The site on the Arm DNA-binding domain-containing protein from Phocaeicola sartorii posed a mixed chemical problem: acidic and basic side chains lay close together, beside nonpolar groups on helices and strands. An antibody Fv was mutated against this surface, and each mutant was compared with its parent, the best design up to that point. All structures and changes in binding were computed, and none was confirmed by measurement.

Target sequence: MATVNFYLDTRRAKANNKYPIKLRIQHESKLLLSTGFDSTIEAWDGSCYNKKEPNYKYKNAALRNIFVAVEN

Starting Fv: VH: QVQLQQSGAELVRPGTSVKVSCKASGYTFTDYAMQWIKQRPGQGLEWIGVIYLSNGDTDYNANFKGKATLTADKSSSIVYMQLSSLTSDDSAVYFCARRSVETGNALAYWGQGTTLTVSS VL: DVVMTQTPLSLPVSLGDQASISCSSSQSLDGFEGPGKLHWYLQKPGQSPKLLIYKVSDRASGVPDRFSGSGSGTYFTLKISRVEAEDLGVYFCSQSRNGRYTFGGGTKLEIK

A model of the two together, with the target as the first chain:
Amino acid sequence: MATVNFYLDTRRAKANNKYPIKLRIQHESKLLLSTGFDSTIEAWDGSCYNKKEPNYKYKNAALRNIFVAVEN
Amino acid sequence: QVQLQQSGAELVRPGTSVKVSCKASGYTFTDYAMQWIKQRPGQGLEWIGVIYLSNGDTDYNANFKGKATLTADKSSSIVYMQLSSLTSDDSAVYFCARRSVETGNALAYWGQGTTLTVSS
Amino acid sequence: DVVMTQTPLSLPVSLGDQASISCSSSQSLDGFEGPGKLHWYLQKPGQSPKLLIYKVSDRASGVPDRFSGSGSGTYFTLKISRVEAEDLGVYFCSQSRNGRYTFGGGTKLEIK
């Protein structure tokens, strides 16, 4: 069974203290995909954007669509 | 080392206000929001609210709107919580707490607590 | 608000016993945002709560492997395989959906 989660990649900051949000897919081996989204540490709660992020509901819906597409 | 050092115990009268502090060190202050938690004697934990330190935005538990006000001083890395119109129900230990990146929004770091006693 | 209910309220044990604490939520914690939002804390007498288990089953730094968490949906369990004196105190479960925290009422682990 594959496991899929988003994570904030804090190894390397982009600009304005933003870090890329990656999609991790783990089955027998690990696959990391860029999502095209980024976040500050403060605006990311470990699995999704919190209320600090502008338009967080829309952005979380977009991330959920990515998650569902990969799961299938 | 992340440290959250809270101000000392307070003994106050009903109807007054009190301001308690949480000094943060060991990390970039504006990178993490600060949560506040209430614990009455022999009772569970109740979330008060959060302050986002990049810009001072706040979000409160409905039970604490009008009771608690969260502010911060970025230059000193101190978060403040003011409690107004104090009653005996406000007697409790109050904690500041913060998440870490690894733990999601679980509260990985806690201050030592500030005991507030409201007595006539 | 998501209501968290813990059982039992008090759990008397002998040292070396297994212990099991249950936590239920009024709403499912499943979903893309869900299971990562259930956490366990231990509060020893006179101390602040300390994070024990996060995201249902992940042990916080320094937490021995005799602690394990499990569950999904609305039902979660914390197990201690062999209780030691340092494990005594009050255990709280917590949910953190939408950045708003609610906590179980606590379970006091104490000597028989």
């Amino acid at each position: 069974m594959a496991t899929v989660n988003f994570y904030l990649d804090t190894r390397r900051a982009k600009a304005n203290n933003k870090y890329p949000i990656k999609l991790r897919i783990q089955h027998e081996s690990k696959l990391l995909l860029s999502t095209g989204f980024d976040s500050t540490i403060e605006a990311w709660d470990g699995s999704c954007y919190n209320k600090k992020e502008p338009n967080y509901k829309y952005k979380n819906a977009a991330l959920r669509n990515i998650f569902v597409a990969v799961e299938n | 080392q992340v440290q959250l050092q809270q101000s000392g115990a307070e003994l106050v009268r009903p109807g007054t206000s009190v301001k308690v502090s949480c000094k943060a060190s060991g990390y970039t202050f504006t990178d993490y929001a600060m949560q506040w938690i209430k614990q009455r004697p022999g009772q569970g934990l109740e979330w008060i609210g959060v302050i986002y330190l990049s810009n001072g935005d706040t979000d409160y538990n409905a039970n604490f709107k009008g009771k608690a006000t969260l502010t911060a001083d970025k230059s000193s890395s101190i978060v403040y919580m003011q409690l107004s119109s104090l009653t005996s129900d406000d007697s409790a230990v109050y904690f500041c707490a913060r998440r870490s990146v690894e733990t999601g929004n679980a509260l990985a770091y806690w201050g030592q607590g500030t005991t507030l006693t409201v007595s006539s | 608000d998501v209501v968290m209910t813990q059982t039992p309220l008090s759990l008397p044990v002998s040292l070396g016993d297994q212990a099991s604490i249950s936590c239920s939520s009024s709403q499912s914690l499943d979903g893309f945002e869900g299971p990562g939002k259930l956490h366990w804390y231990l509060q020893k007498p006179g101390q602040s709560p300390k994070l024990l288990i996060y995201k249902v089953s992940d042990r916080a730094s320094g937490v021995p492997d005799r602690f394990s968490g499990s569950g999904s949906g609305t039902y979660f369990t914390l197990k201690i395989s062999r209780v030691e004196a340092e494990d005594l105190g009050v255990y709280f479960c917590s949910q953190s959906r939408n950045g708003r925290y609610t906590f179980g009422g606590g379970t006091k682990l104490e000597i028989k």

Numbering is sequential along each chain. Antibody residues are marked VH or VL, and unmarked residues belong to the target.

VL P35F replaced a CDR-L1 proline that had no persistent target contact. The mutation shifted predicted binding favorably, and this mutant became the parent. The new ring lay against Asn5 on a target strand, while VL Phe32 gained Asn60 and VH Tyr52 gained Asn50. The larger side chain probably covered surface that proline could not.

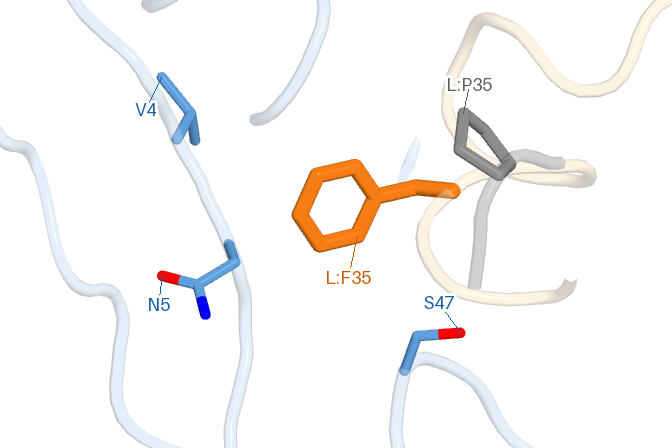
VL P35F near Val4, Asn5 and Ser47, with the old side chain gray, the new one orange and target residues blue. Throughout, dashed lines are the polar contacts of just the one model drawn; the text counts only contacts that most of the models share.

VH V101G and VL E33L removed a CDR-H3 valine that touched Thr10 and Ile41 and a CDR-L1 glutamate salt-bridged to Arg64. Predicted affinity fell far below the parent's. The complex could not be modelled reliably, so the loss of nonpolar contact and charge pairing was only a plausible cause.

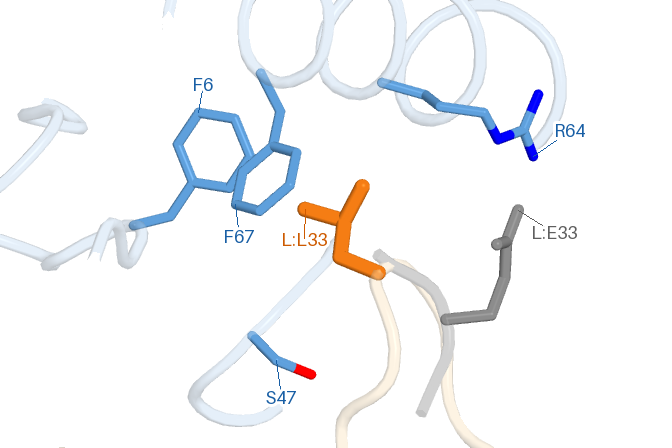
VL E33L with Phe6, Ser47, Arg64 and Phe67.

VH V101A and VL E33K revisited those positions, together with VH D31T in CDR-H1, where aspartate formed a main-chain hydrogen bond with Glu42. In silico, affinity declined sharply, again without a dependable structure. Lysine could have repelled Arg64, and alanine offered less surface than valine, but neither effect was isolated.

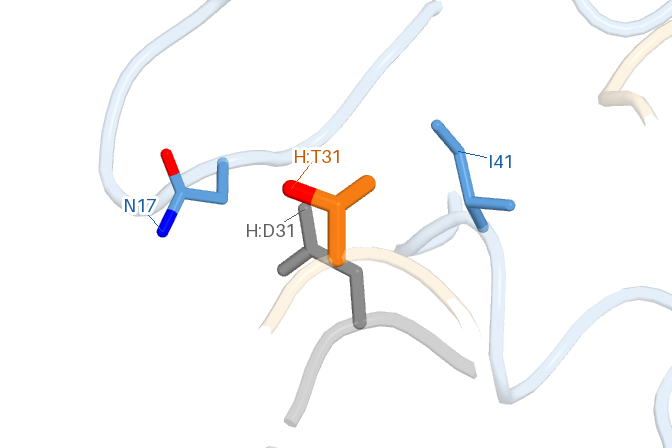
VH D31T with Asn17 and Ile41.

The next mutant combined VH S54G, VH G104N and VL E33F. The CDR-H2 serine had hydrogen-bonded to Glu42 and Lys52, the CDR-H3 glycine had grazed Asp45 and Gly46, and the glutamate had paired with Arg64. The result was a large predicted loss in affinity, with no trustworthy binding geometry. Replacement of VL Glu33 was common to this and the preceding two mutants, which implicated it without proving its role.

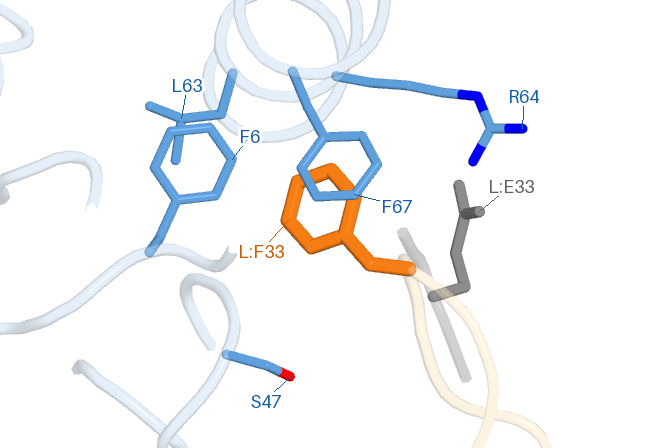
VL E33F with Phe6, Ser47, Leu63, Arg64 and Phe67.

VH L53I and N55D altered CDR-H2, where leucine made a backbone hydrogen bond to Glu42 and asparagine rested against Lys52. The pair was computed to bind better and was carried forward. VH Ile53 kept the backbone bond, VH Asp55 formed a salt bridge with Lys52, and VH Asp57 now paired with Lys51 and Lys52, although VH Ser54 lost its bond to Lys52. Added negative charge probably suited this basic target loop.

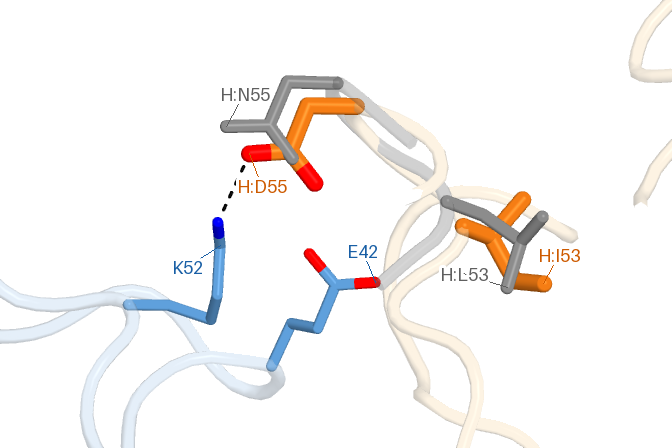
VH L53I and N55D with Glu42 and Lys52.

VH A108D changed a CDR-H3 alanine with no lasting target contact. It shifted predicted binding unfavorably. The aspartate did not engage the target either. Other CDR-H3 residues gained contacts, while the VH Asp31 bond to Glu42 and the VH Asp57 bridge to Lys51 disappeared, suggesting an indirect effect.

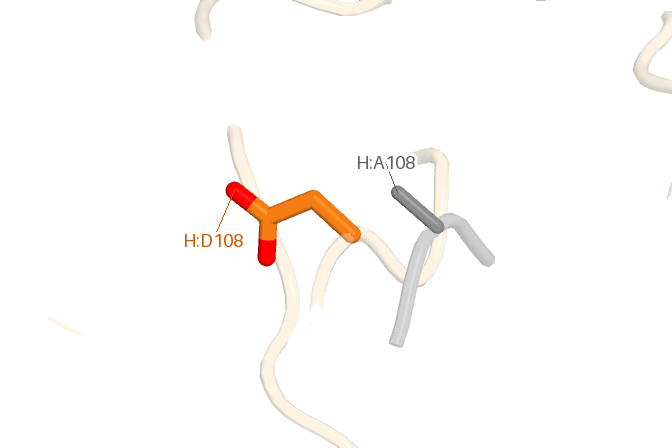
VH A108D, with no target residue near enough to be drawn.

VH Y32L replaced the CDR-H1 tyrosine lying against helical Ile41. Predicted affinity did not depart appreciably from the parent's, and the mutation was not kept. Leucine maintained the contact, so nonpolar bulk seemed sufficient here, despite small rearrangements elsewhere.

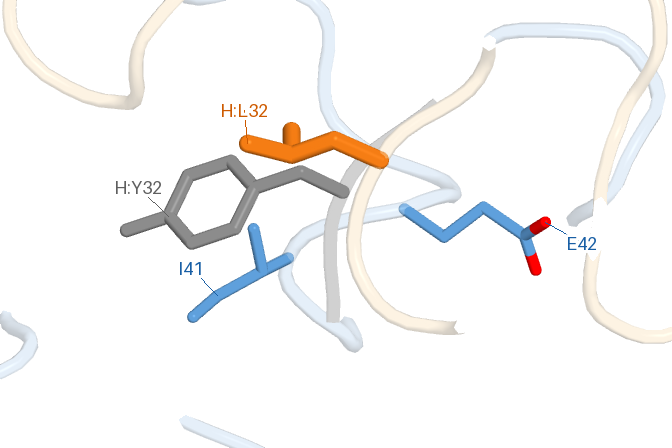
VH Y32L with Ile41 and Glu42.

VH Y32F, Y52S and D55N changed the Ile41 contact, a CDR-H2 tyrosine touching Glu42, Lys51 and Lys52, and the aspartate paired with Lys52. Modelled affinity declined steeply. Phenylalanine still met Ile41, but the serine only hydrogen-bonded to Glu42, and the asparagine disengaged. VH Ile53 and VH Ser54 lost their backbone bonds to Glu42, and VH Asp57 its bridge to Lys51. Removing both ring and charge from CDR-H2 was the likeliest cause.

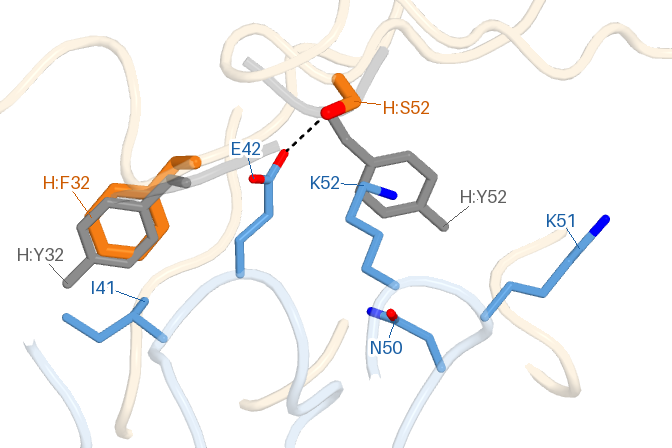
VH Y52S and Y32F with Ile41, Glu42, Asn50, Lys51 and Lys52.

VH T30V and VL F32E replaced a threonine at the edge of Glu42 and a CDR-L1 phenylalanine that contacted Phe6, Cys48 and helical Asn60, Leu63, Arg64 and Phe67. This mutant showed a predicted loss in affinity. The valine remained peripheral, whereas the glutamate retained only Arg64, and VL Glu33 lost its salt bridge. A carboxylate was probably a poor match for this largely nonpolar patch.

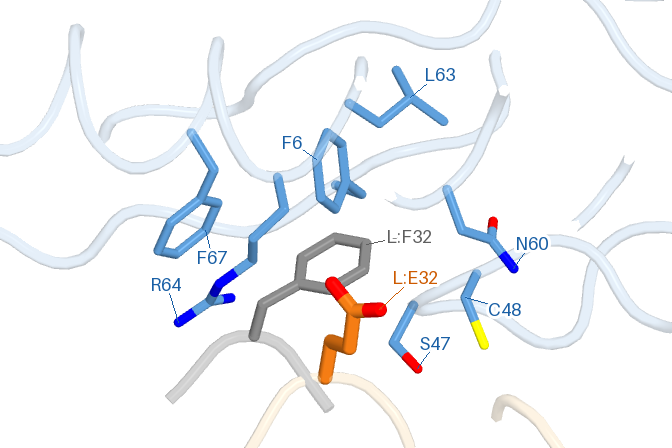
VL F32E with Phe6, Cys48, Leu63, Arg64 and Phe67.

VL G31A, F32M and K37A changed the same phenylalanine, a glycine brushing Phe67, and a lysine that bridged to Asp45 and hydrogen-bonded to Ser47. Computed binding was essentially unchanged, and the parent was retained. Neither alanine engaged the target, methionine touched Arg64 and bonded to it through the backbone, and VH Asn105 gained a hydrogen bond to Asp45. The VL Glu33 bridge was also lost, and the contacts did not explain why so many losses were tolerated.

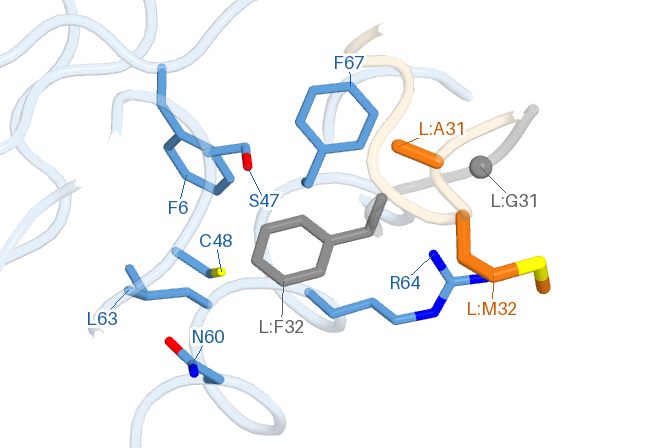
VL F32M and G31A with Phe6, Cys48, Leu63, Arg64 and Phe67.

VH D55S removed the carboxylate paired with Lys52. On its own, this shifted predicted binding unfavorably. Serine scarcely reached Lys52, and VH Asp57 lost its bridge to Lys51, supporting a role for negative charge at VH position 55.

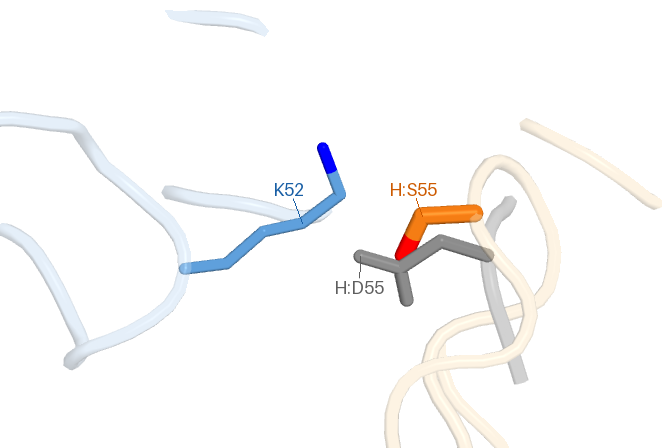
VH D55S with Lys52.

VH A33S, VH G104N and VL K37N replaced a CDR-H1 alanine grazing Glu42, the glycine near Asp45 and Gly46, and the lysine bound to Asp45 and Ser47. Predicted affinity improved, and all three were carried forward. VH Ser33 made a backbone hydrogen bond to Glu42, VH Asn104 lay against Gly46, and VL Asn37 kept only marginal contact. VH Arg99 took over the Asp45 salt bridge, VH Val101 reached Leu8, and VH Asn105 bonded to the Trp44 backbone. CDR-H3 may have seated better, although no single mutation could be credited.

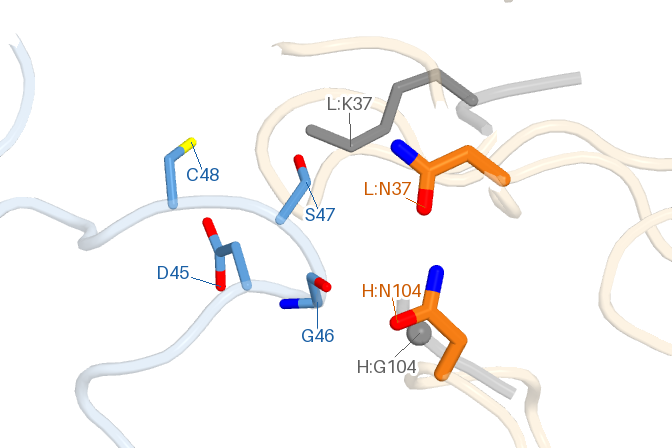
VL K37N and VH G104N with Asp45, Gly46, Ser47 and Cys48.

VL E33P, F35P and N37K replaced the glutamate bound to Ser47 and Arg64, the ring on Asn5, and the asparagine near Asp45. In silico, affinity declined. Lysine regained Asp45, but VL Pro33 lay against Ser47 and Cys48 without bridging to Arg64, and VL Pro35 hardly met Asn5. VH Val101 also lost Leu8 and Thr10. These losses apparently outweighed the restored ion pair.

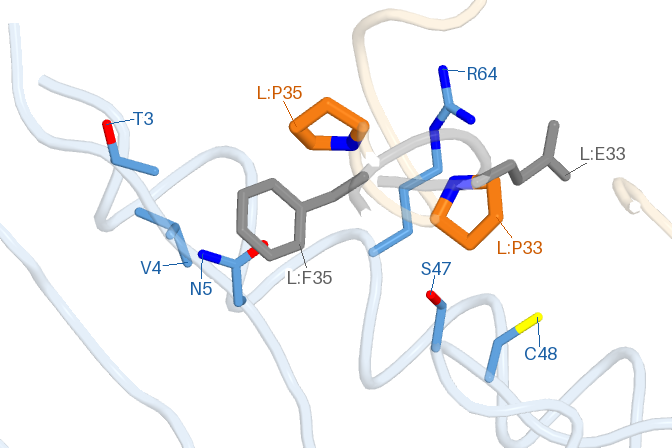
VL E33P and F35P with Asn5, Ser47, Cys48 and Arg64.

VH D31T and VL S96H changed an aspartate that now bridged to Lys14 and hydrogen-bonded to Asn17, and a CDR-L3 serine on the fringe of Asp45. The calculation indicated a loss in affinity. Histidine hydrogen-bonded to Asp45, but threonine only touched Ile41, and VH Asp57 and VH Thr58 released Lys51. The lost salt bridges may have cost more than the new bonds returned.

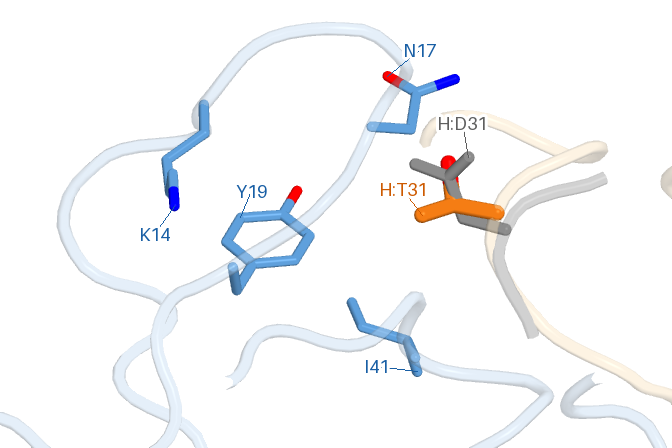
VH D31T with Lys14, Asn17, Tyr19 and Ile41.

VH S33R and D55E lengthened the serine bonded to Glu42 and the aspartate paired with Lys52. The mutant was predicted to bind less well. Glutamate kept the salt bridge, and arginine reached Asp45 and the Glu42 backbone, but VH Ile53 and VH Ser54 lost their bonds to Glu42. The longer side chains may have displaced CDR-H2.

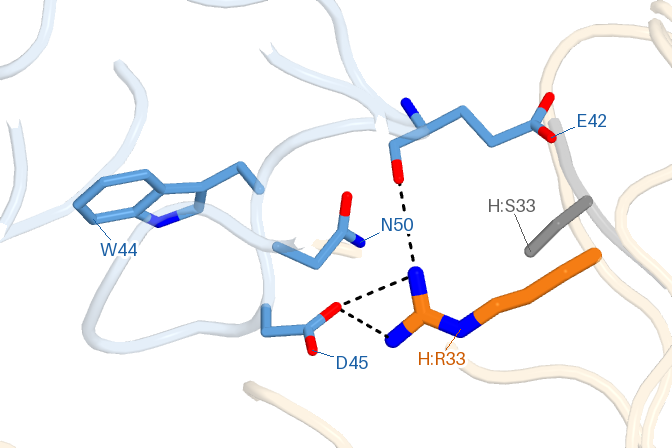
VH S33R with Glu42, Trp44, Asp45 and Asn50.

The best design overall carried VH A33S, L53I, N55D and G104N with VL P35F and K37N. It was predicted to bind far better than the starting Fv, with moderate confidence in the modelled interface.

Final Fv: VH: QVQLQQSGAELVRPGTSVKVSCKASGYTFTDYSMQWIKQRPGQGLEWIGVIYISDGDTDYNANFKGKATLTADKSSSIVYMQLSSLTSDDSAVYFCARRSVETNNALAYWGQGTTLTVSS VL: DVVMTQTPLSLPVSLGDQASISCSSSQSLDGFEGFGNLHWYLQKPGQSPKLLIYKVSDRASGVPDRFSGSGSGTYFTLKISRVEAEDLGVYFCSQSRNGRYTFGGGTKLEIK

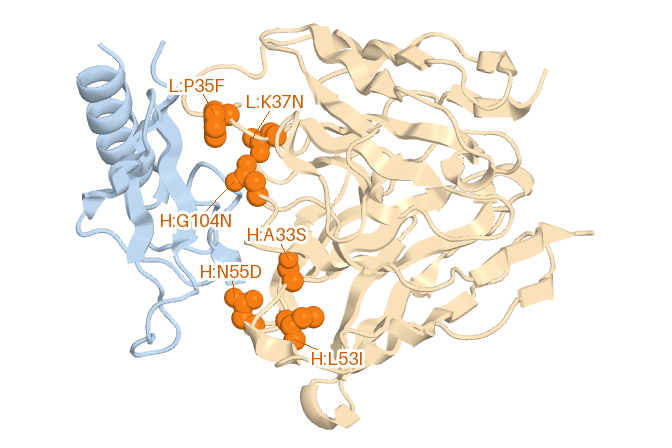
The final complex, with the target pale blue, the Fv pale orange and side chains differing from the start as orange spheres.

The predictions favored acidic residues facing the target's basic groups: VH Asp55 and VH Asp57 at Lys51 and Lys52 and, less certainly, VH Asp31 at Lys14 and VL Glu33 at Arg64. Glu42 was best met by hydrogen bonds from VH Ser33, VH Ile53 and VH Ser54, with the VH Tyr52 ring alongside, and Asp45 by VH Arg99, which left VL Lys37 dispensable. Nonpolar side chains suited VH position 32 at Ile41, VH position 101 at Leu8, Thr10 and Ile41, and VL position 32 at the Phe6 and Phe67 patch, while phenylalanine at VL position 35 covered Asn5.

Single mutations argued against serine at VH position 55 and aspartate at VH position 108. Combined mutants also disfavored shrinking VH Tyr52 or VH Val101, replacing VL Glu33, placing an acid at VL position 32, and adding bulk that disturbed the hydrogen bonds around Glu42.